# Designing a minibinder for a DUF4440 domain

A phenylalanine sits at the centre of this site, on a helix flanked by loops and strands. It belongs to the target, a DUF4440 domain-containing protein from Cytophagales, and the binder facing it is a helical protein of 63 residues.

Target: MKTRSITFLLLVFISAQTIAQTVDPAIVAANKTFMQAFGQGATTMGTFYATDAQLFPPNGAVITGNTAIESFFKGAFESGIKKSTLETTSTEKAGDRIIETGQYTLAGADGNTMDTGKYIVVWKKEGSNWKLYRDIWNTSQAAK

Starting binder: MESEEERIYERRKERMREIIRNPNSSKEDKEELYRLMRELPKRFPDEAPEVRDFLYFYQILNR

Computed backbone of the complex, before any changes:
């Protein structure tokens, strides 16, 4: 009499755990302050950037130094880009830097969305403050 | 004191901003904007990176 071994094949499901990336609250707070300042037409947007920071706008040259970066944001606001919304999706420590990824929305004075996209920012400390050090972004909208 | 070259550049930069800010810019105004974007980097090569920024702002505001 053959004993029926009901071998429950223990199907070991190795689930790939999706590790939710944590976001550093200091970076989220710095971005909140940045968004508020830009939306108010602040002329001091360069102060959010490290002295030797670089900005990498789409279809443009690299912009070096926080004074030149300040002029870029002044030009954007004066041209009619009135609101920047930033949503941090991840932060990761890399030595004494923080690498942020996120999504952005740009809007004009009427509040209508003009662009949506994604960015990577490398953050650097100057003194006790986190500053943007390398900032690159591009649109997620389809080309026209 | 600003040089004559600086004054010319600044006037043309402001003209580009005027066109970009107007959502109802005419075809003629848009043609002027593209002409300025082509011509200003040739006349003012040190300012070419800034002139390219205006193309980006225009593209954002006129999607």
């Amino acid at each position: 009499m053959k004993t029926r071994s009901i071998t429950f094949l223990l199907l070991v499901f190795i689930s790939a755990q999706t590790i939710a990336q944590t976001v550093d609250p200091a970076i989220v707070a710095a971005n909140k302050t940045f968004m508020q300042a830009f939306g108010q037409g602040a002329t001091t947007m360069g102060t959010f950037y490290a002295t030797d920071a670089q900005l990498f706008p789409p279809n443009g040259a690299v912009i070096t130094g926080n004074t030149a970066i300040e002029s870029f944001f002044k030009g954007a606001f004066e041209s009619g880009i009135k609101k920047s919304t930033l949503e941090t999706t991840s932060t990761e420590k890399a030595g004494d830097r923080i690498i942020e990824t996120g999504q952005y929305t740009l809007a004009g004075a009427d509040g209508n969305t003009m662009d949506t996209g994604k960015y990577i920012v490398v953050w650097k400390k100057e003194g006790s403050n986190w500053k943007l050090y390398r900032d690159i972004w591009n649109t997620s909208q389809a080309a026209k | 004191m600003e040089s004559e070259e600086e004054r010319i550049y600044e006037r043309r930069k402001e003209r580009m901003r005027e066109i970009i800010r107007n959502p109802n810019s005419s075809k003629e105004d848009k043609e002027e904007l593209y002409r300025l974007m082509r011509e200003l980097p040739k006349r003012f090569p040190d300012e070419a990176p800034e002139v390219r920024d205006f193309l980006y702002f225009y593209q954002i505001l006129n999607r």

All structures are computed, and each effect on binding is a judgement drawn from a modelled interface, not a measurement. Every mutant is compared with the parent, the best design so far. Mutated positions are the binder's, and the residues they contact are the target's.

## The target helix and its edge

What follows from D to G at position 53, where the aspartate in the binder's third helix lies against F72?

Prediction: The mutant is predicted to bind much more tightly and becomes the parent. The pose shifts, leaving the glycine grazing F72, G75, A76 and S79, while the binder's K13 gains a salt bridge to E78. Removing a charged side chain from this nonpolar face probably lets the helices nest closely.

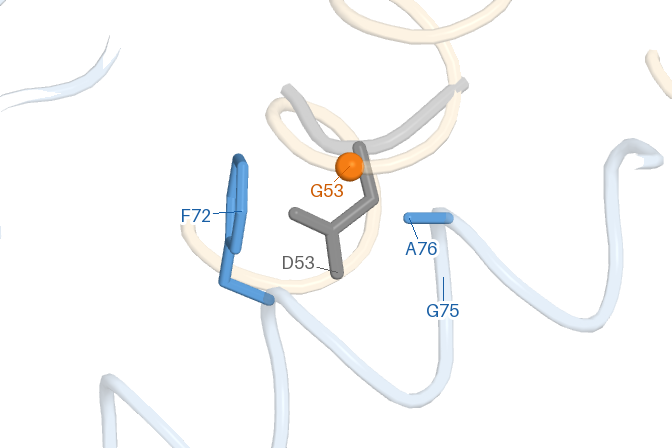
D to G at position 53 near target F72, G75 and A76, with the old binder overlaid on the new pose (old side chain gray, new orange, target blue). Dashes in these pictures mark polar contacts in a single prediction; the description keeps to bonds found in a majority of the models.

What about R to L at position 17 with I to K at position 60? The arginine, in the first helix, pairs with E78, and the isoleucine, in the third, rests on M114.

Prediction: The pair is expected to hurt badly. The leucine lies against E78, and the lysine only brushes D115 and T139. A salt bridge and a hydrophobic contact vanish together, so either could be responsible.

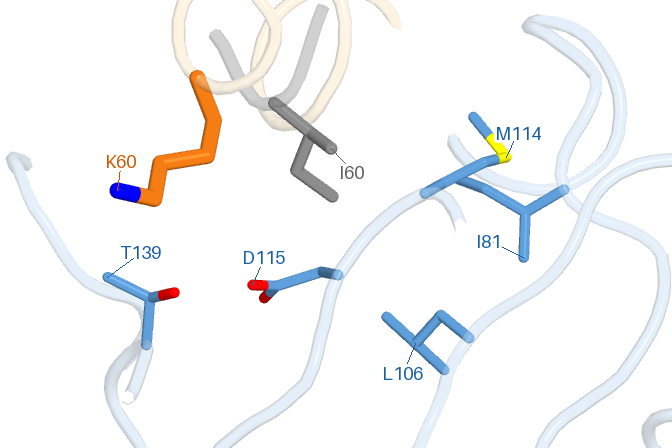
I to K at position 60, with target I81, L106, M114, D115 and T139.

How does R to Y at position 17 fare alone, replacing the arginine paired with E78?

Prediction: This mutant is predicted to bind more weakly. The ring lies against E78 without complementing its charge, and the binder loses hydrogen bonds to S71 and P58. The bulky tyrosine may unsettle the fit.

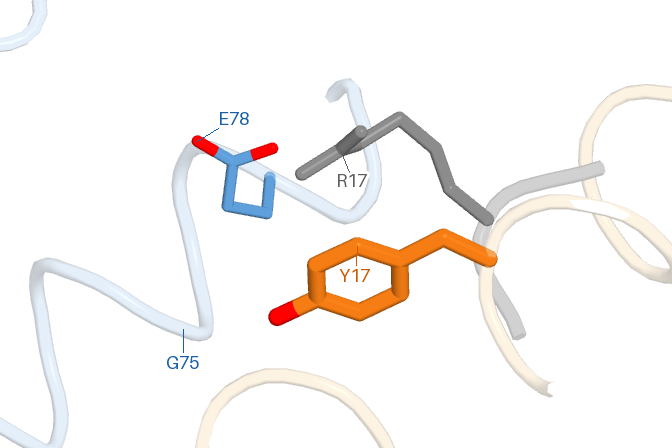
R to Y at position 17, with target G75 and E78.

Suppose R to L at position 17 accompanies P to A at position 49. What follows from replacing E78's partner and a third-helix proline that rests on A68?

Prediction: The combination is expected to help, and both mutations enter the parent. The leucine meets S79, and the alanine touches A68 and F72. Alanine may also suit the helix better, though the credit cannot be divided. The salt bridge from position 17 appears dispensable, which casts suspicion on lysine 60 in the earlier pair.

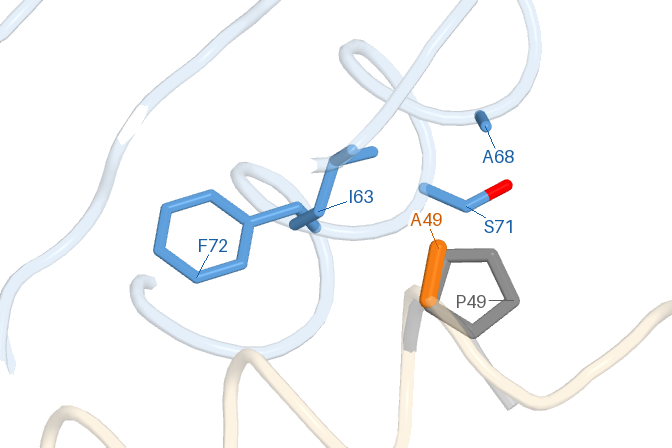
P to A at position 49, with target I63, A68, S71 and F72.

What does G to K at position 53 do, where the glycine skims F72, G75, A76 and S79?

Prediction: It is predicted to diminish binding sharply, and no reliable bound arrangement emerges. There is probably no room for lysine between the helices.

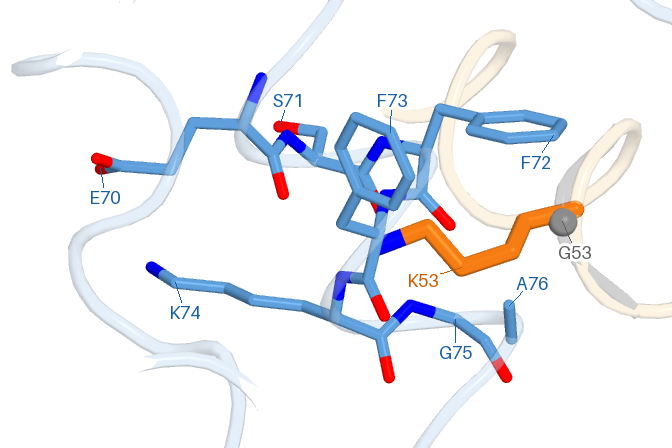
G to K at position 53, overlaid on the parent's pose beside target residues E70 through A76.

## Along the binder's third helix

How do A to M at position 49, F to D at position 54 and I to R at position 60 combine? The old residues touch A68 and F72, G75, and M114, respectively.

Prediction: Together they are predicted to be very damaging. The methionine adds contacts with I63 and S71, and the arginine forms a salt bridge to D115 and hydrogen bonds to T139 and Q141. However, it leaves M114, and the aspartate sits near the like-charged E78. Repulsion and lost hydrophobic packing may outweigh the gains, but no single mutation can be blamed.

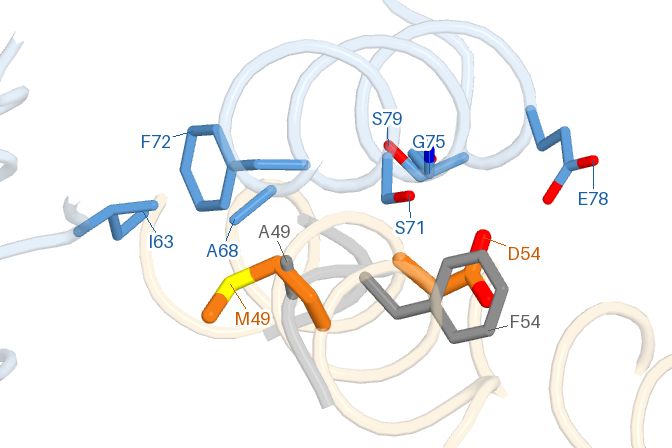
A to M at position 49 and F to D at position 54, with target I63, A68, S71, F72, G75, E78 and S79.

What is the effect of E to R at position 50, where the glutamate touches S71 and lies near E78?

Prediction: The mutation is expected to hurt. The arginine keeps the S71 contact, adds a backbone hydrogen bond there and forms a salt bridge to E78. These favorable-looking contacts do not explain the outcome.

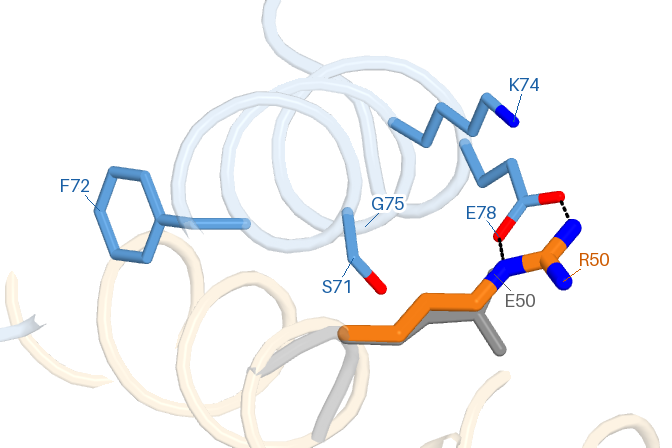
E to R at position 50, with target S71, F72, K74, G75 and E78.

Consider L to F at position 33, R to E at position 52 and F to V at position 57. The leucine, in the second helix, has no lasting target contact. The arginine touches F72 and hydrogen-bonds to the backbone of P58 and N59, while the phenylalanine covers S79, G80, I81 and M114. How does this mutant compare?

Prediction: The set is predicted to boost binding and is carried forward. Position 33 stays off the interface. The glutamate hydrogen-bonds to the A61 backbone and lies against I63 and F72, and the valine fits against A76, S79 and I81. The binder's L61 now reaches M114, and its Q59 bonds to the N59 backbone. The smaller valine may let the helix settle, although no mutation is isolated.

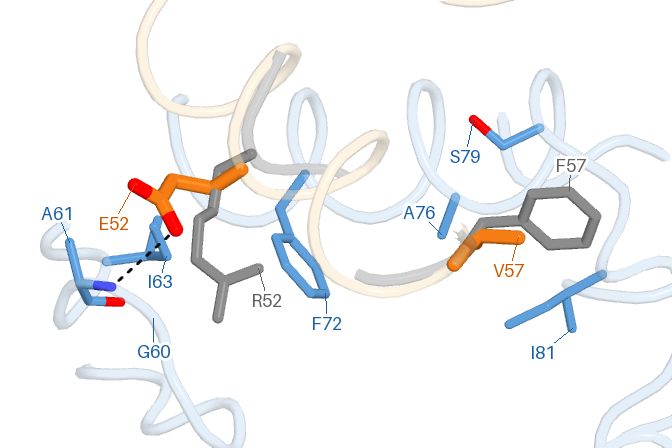
R to E at position 52 and F to V at position 57, with target G60, A61, I63, F72, A76, S79 and I81.

What comes of E to H at position 50 with Y to S at position 56? The glutamate touches S71 near E78. The tyrosine lies among P58, F72, I81, L106 and W137, hydrogen-bonding to the tryptophan.

Prediction: The mutant is predicted to bind far more weakly. The histidine hydrogen-bonds to E78, but the serine retains only F72, and the first helix loses contacts with E78 and S79. Emptying the tyrosine's hydrophobic pocket is the likelier cause, though it is not tested alone.

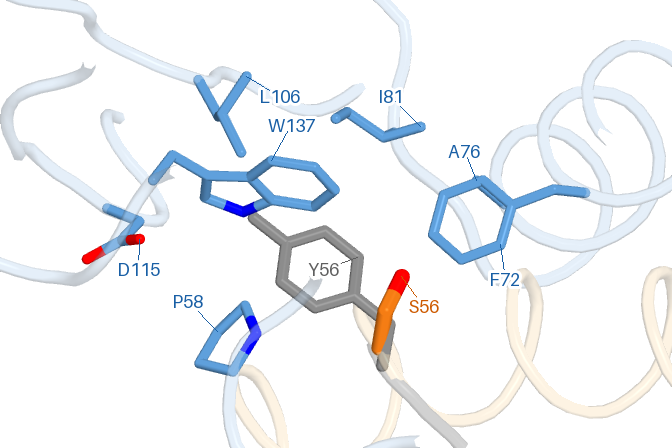
Y to S at position 56, with target P58, F72, A76, I81, L106, D115 and W137.

And what about E to K at position 50, replacing the same glutamate beside S71 and E78?

Prediction: The mutation is predicted to be tolerated, with no clear gain, so the parent stands. The lysine touches S71 and G75 and pairs with E78. As with arginine, the new salt bridge brings no advantage, perhaps because water screens charges at this edge.

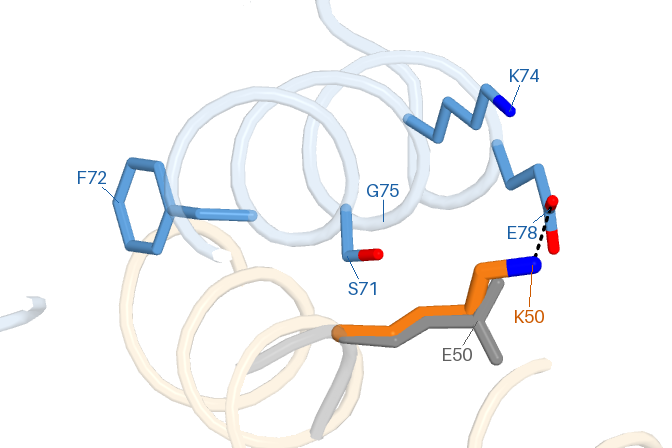
E to K at position 50, with target S71, F72, K74, G75 and E78.

## Around F72 and the neighbouring loops

What happens with G to L at position 53, where the glycine lightly contacts F72, G75, A76 and S79?

Prediction: This is expected to hurt greatly. The binder adopts a different pose, with the leucine against the target's L10, F56, R134 and I136. That move suggests that even a hydrophobic side chain is too large for the original site.

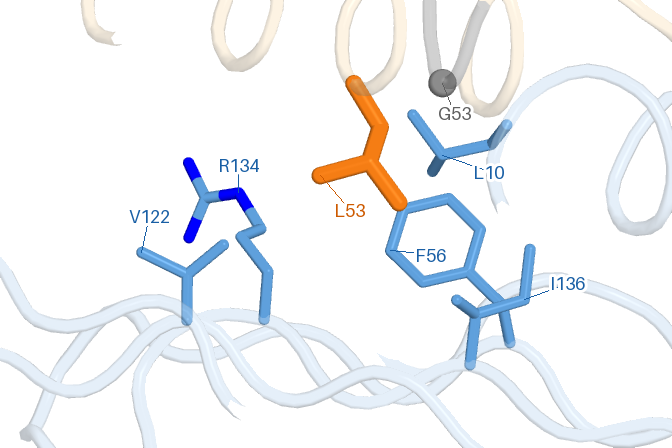
G to L at position 53 near target L10, F56, V122, R134 and I136, with the old binder overlaid on the new pose.

How does the binder respond to I to G at position 20, A to L at position 49 and E to D at position 50? The old residues rest on S79, on I63 and A68, and on S71, respectively.

Prediction: The trio is predicted to diminish binding severely, leaving no dependable pose. Glycine may loosen the first helix, and leucine may crowd A68, but the causes cannot be separated.

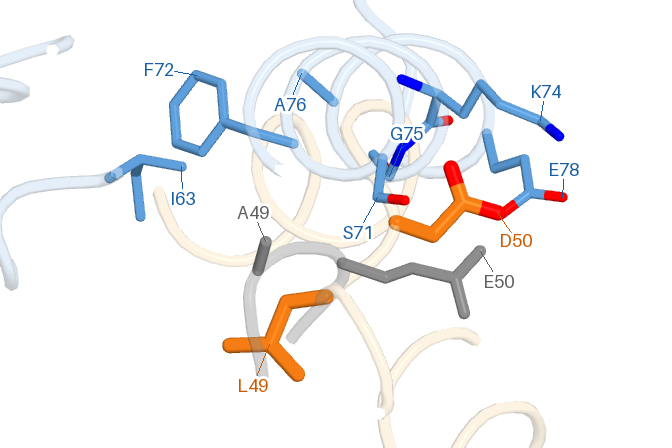
A to L at position 49 and E to D at position 50, overlaid on the parent's pose with target I63, S71, F72, K74, G75, A76 and E78.

Take E to Q at position 50, G to E at position 53 and R to L at position 63. The glutamate touches S71, the glycine skims the F72 helix, and the terminal arginine pairs with D115 and hydrogen-bonds to Q141. What results?

Prediction: The mutant is predicted to bind much more weakly and cannot be placed with confidence. Crowding at position 53 would match the lysine and leucine results, though losing the arginine's polar contacts may contribute.

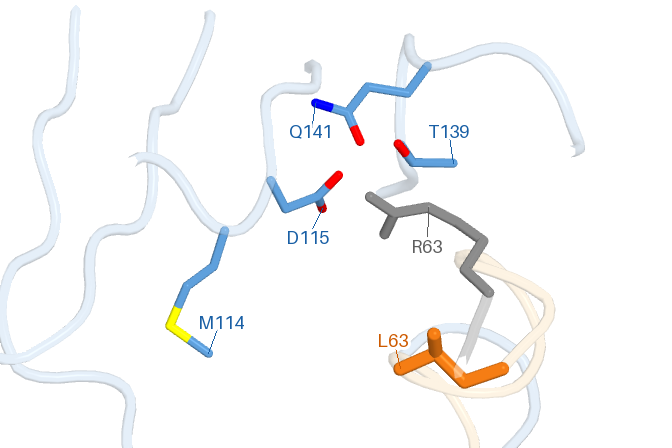
R to L at position 63, overlaid on the parent's pose with target M114, D115, T139 and Q141.

What about A to G at position 49, G to A at position 53 and Q to R at position 59? The alanine touches I63 and A68, the glycine grazes the F72 helix, and the glutamine bonds to the N59 backbone.

Prediction: These are predicted to be highly damaging, and the modelled pose is uncertain. Lost packing at 49, crowding at 53 and a lost hydrogen bond at 59 are all possible reasons.

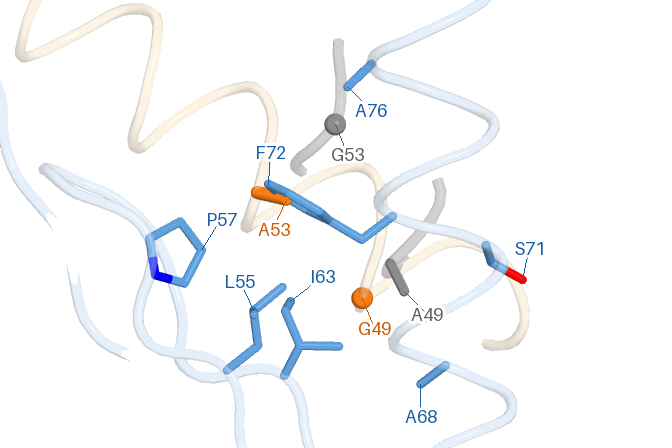
A to G at position 49 and G to A at position 53, overlaid on the parent's pose with target L55, P57, I63, A68, S71, F72 and A76.

How does E to F at position 52 compare, given that the glutamate touches A61, I63 and F72 and bonds to the A61 backbone?

Prediction: Binding is predicted to stay about the same, and the parent is kept. The ring meets the same residues without the hydrogen bond, so hydrophobic contact may make up for its loss.

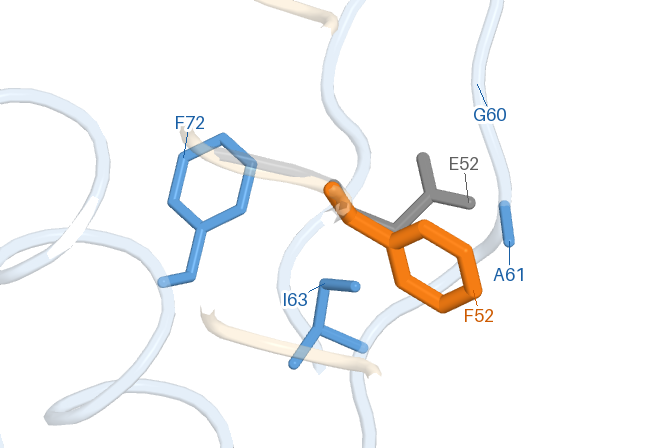
E to F at position 52, with target G60, A61, I63 and F72.

What do A to G at position 49 and G to A at position 53 do by themselves, replacing the alanine on I63 and A68 and the glycine facing F72?

Prediction: The pair is expected to hurt severely, again without a trustworthy pose, so the earlier loss does not require arginine 59. Even a methyl group may be too much at position 53, although glycine 49 could also weaken the helix.

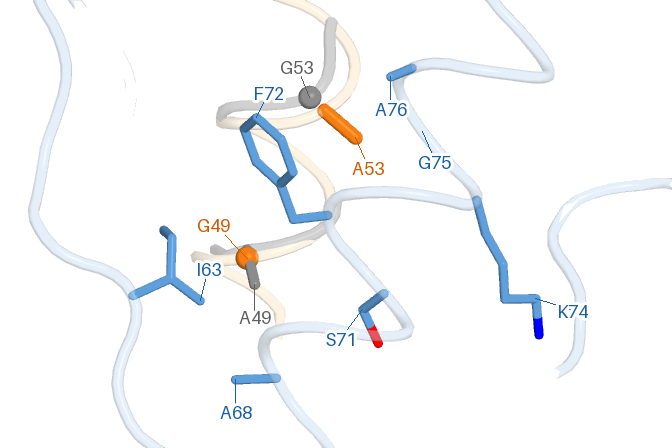
A to G at position 49 and G to A at position 53, overlaid on the parent's pose with target I63, A68, S71, F72, K74, G75 and A76.

## What this target wants

The best design carries L17, F33, A49, E52, G53 and V57. It has a confidently modelled interface and is predicted to bind far more tightly than the starting binder.

Final binder: MESEEERIYERRKERMLEIIRNPNSSKEDKEEFYRLMRELPKRFPDEAAEVEGFLYVYQILNR

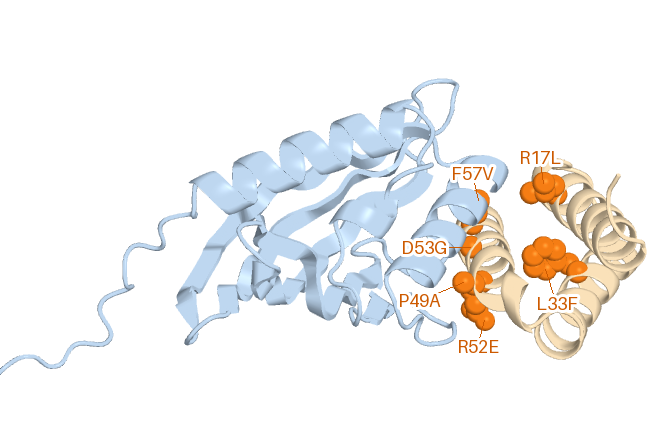
The final complex, with the target pale blue, the binder pale orange and side chains that differ from the start as orange spheres.

The predictions most clearly favor glycine at binder position 53, letting the third helix lie close to the target's F72, G75 and A76. Beside it, they favor tyrosine 56 in the pocket at W137, with compact nonpolar residues at 49 and 57. Hydrophobic residues at 60 and 61 cover M114, and those at 17 and 20 meet S79. The binder's K13 and R63 supply salt bridges to E78 and D115. Several of these preferences rest on combined mutations or modelled contacts alone.

Position 52 accepts glutamate or phenylalanine, and position 50 accepts glutamate or lysine. The predictions argue against any side chain at 53, arginine at 50 and tyrosine at 17. Less certainly, they disfavor a small residue at 56, an acid at 54 and a positive charge at 60. Here, close fit appears to matter more than extra salt bridges.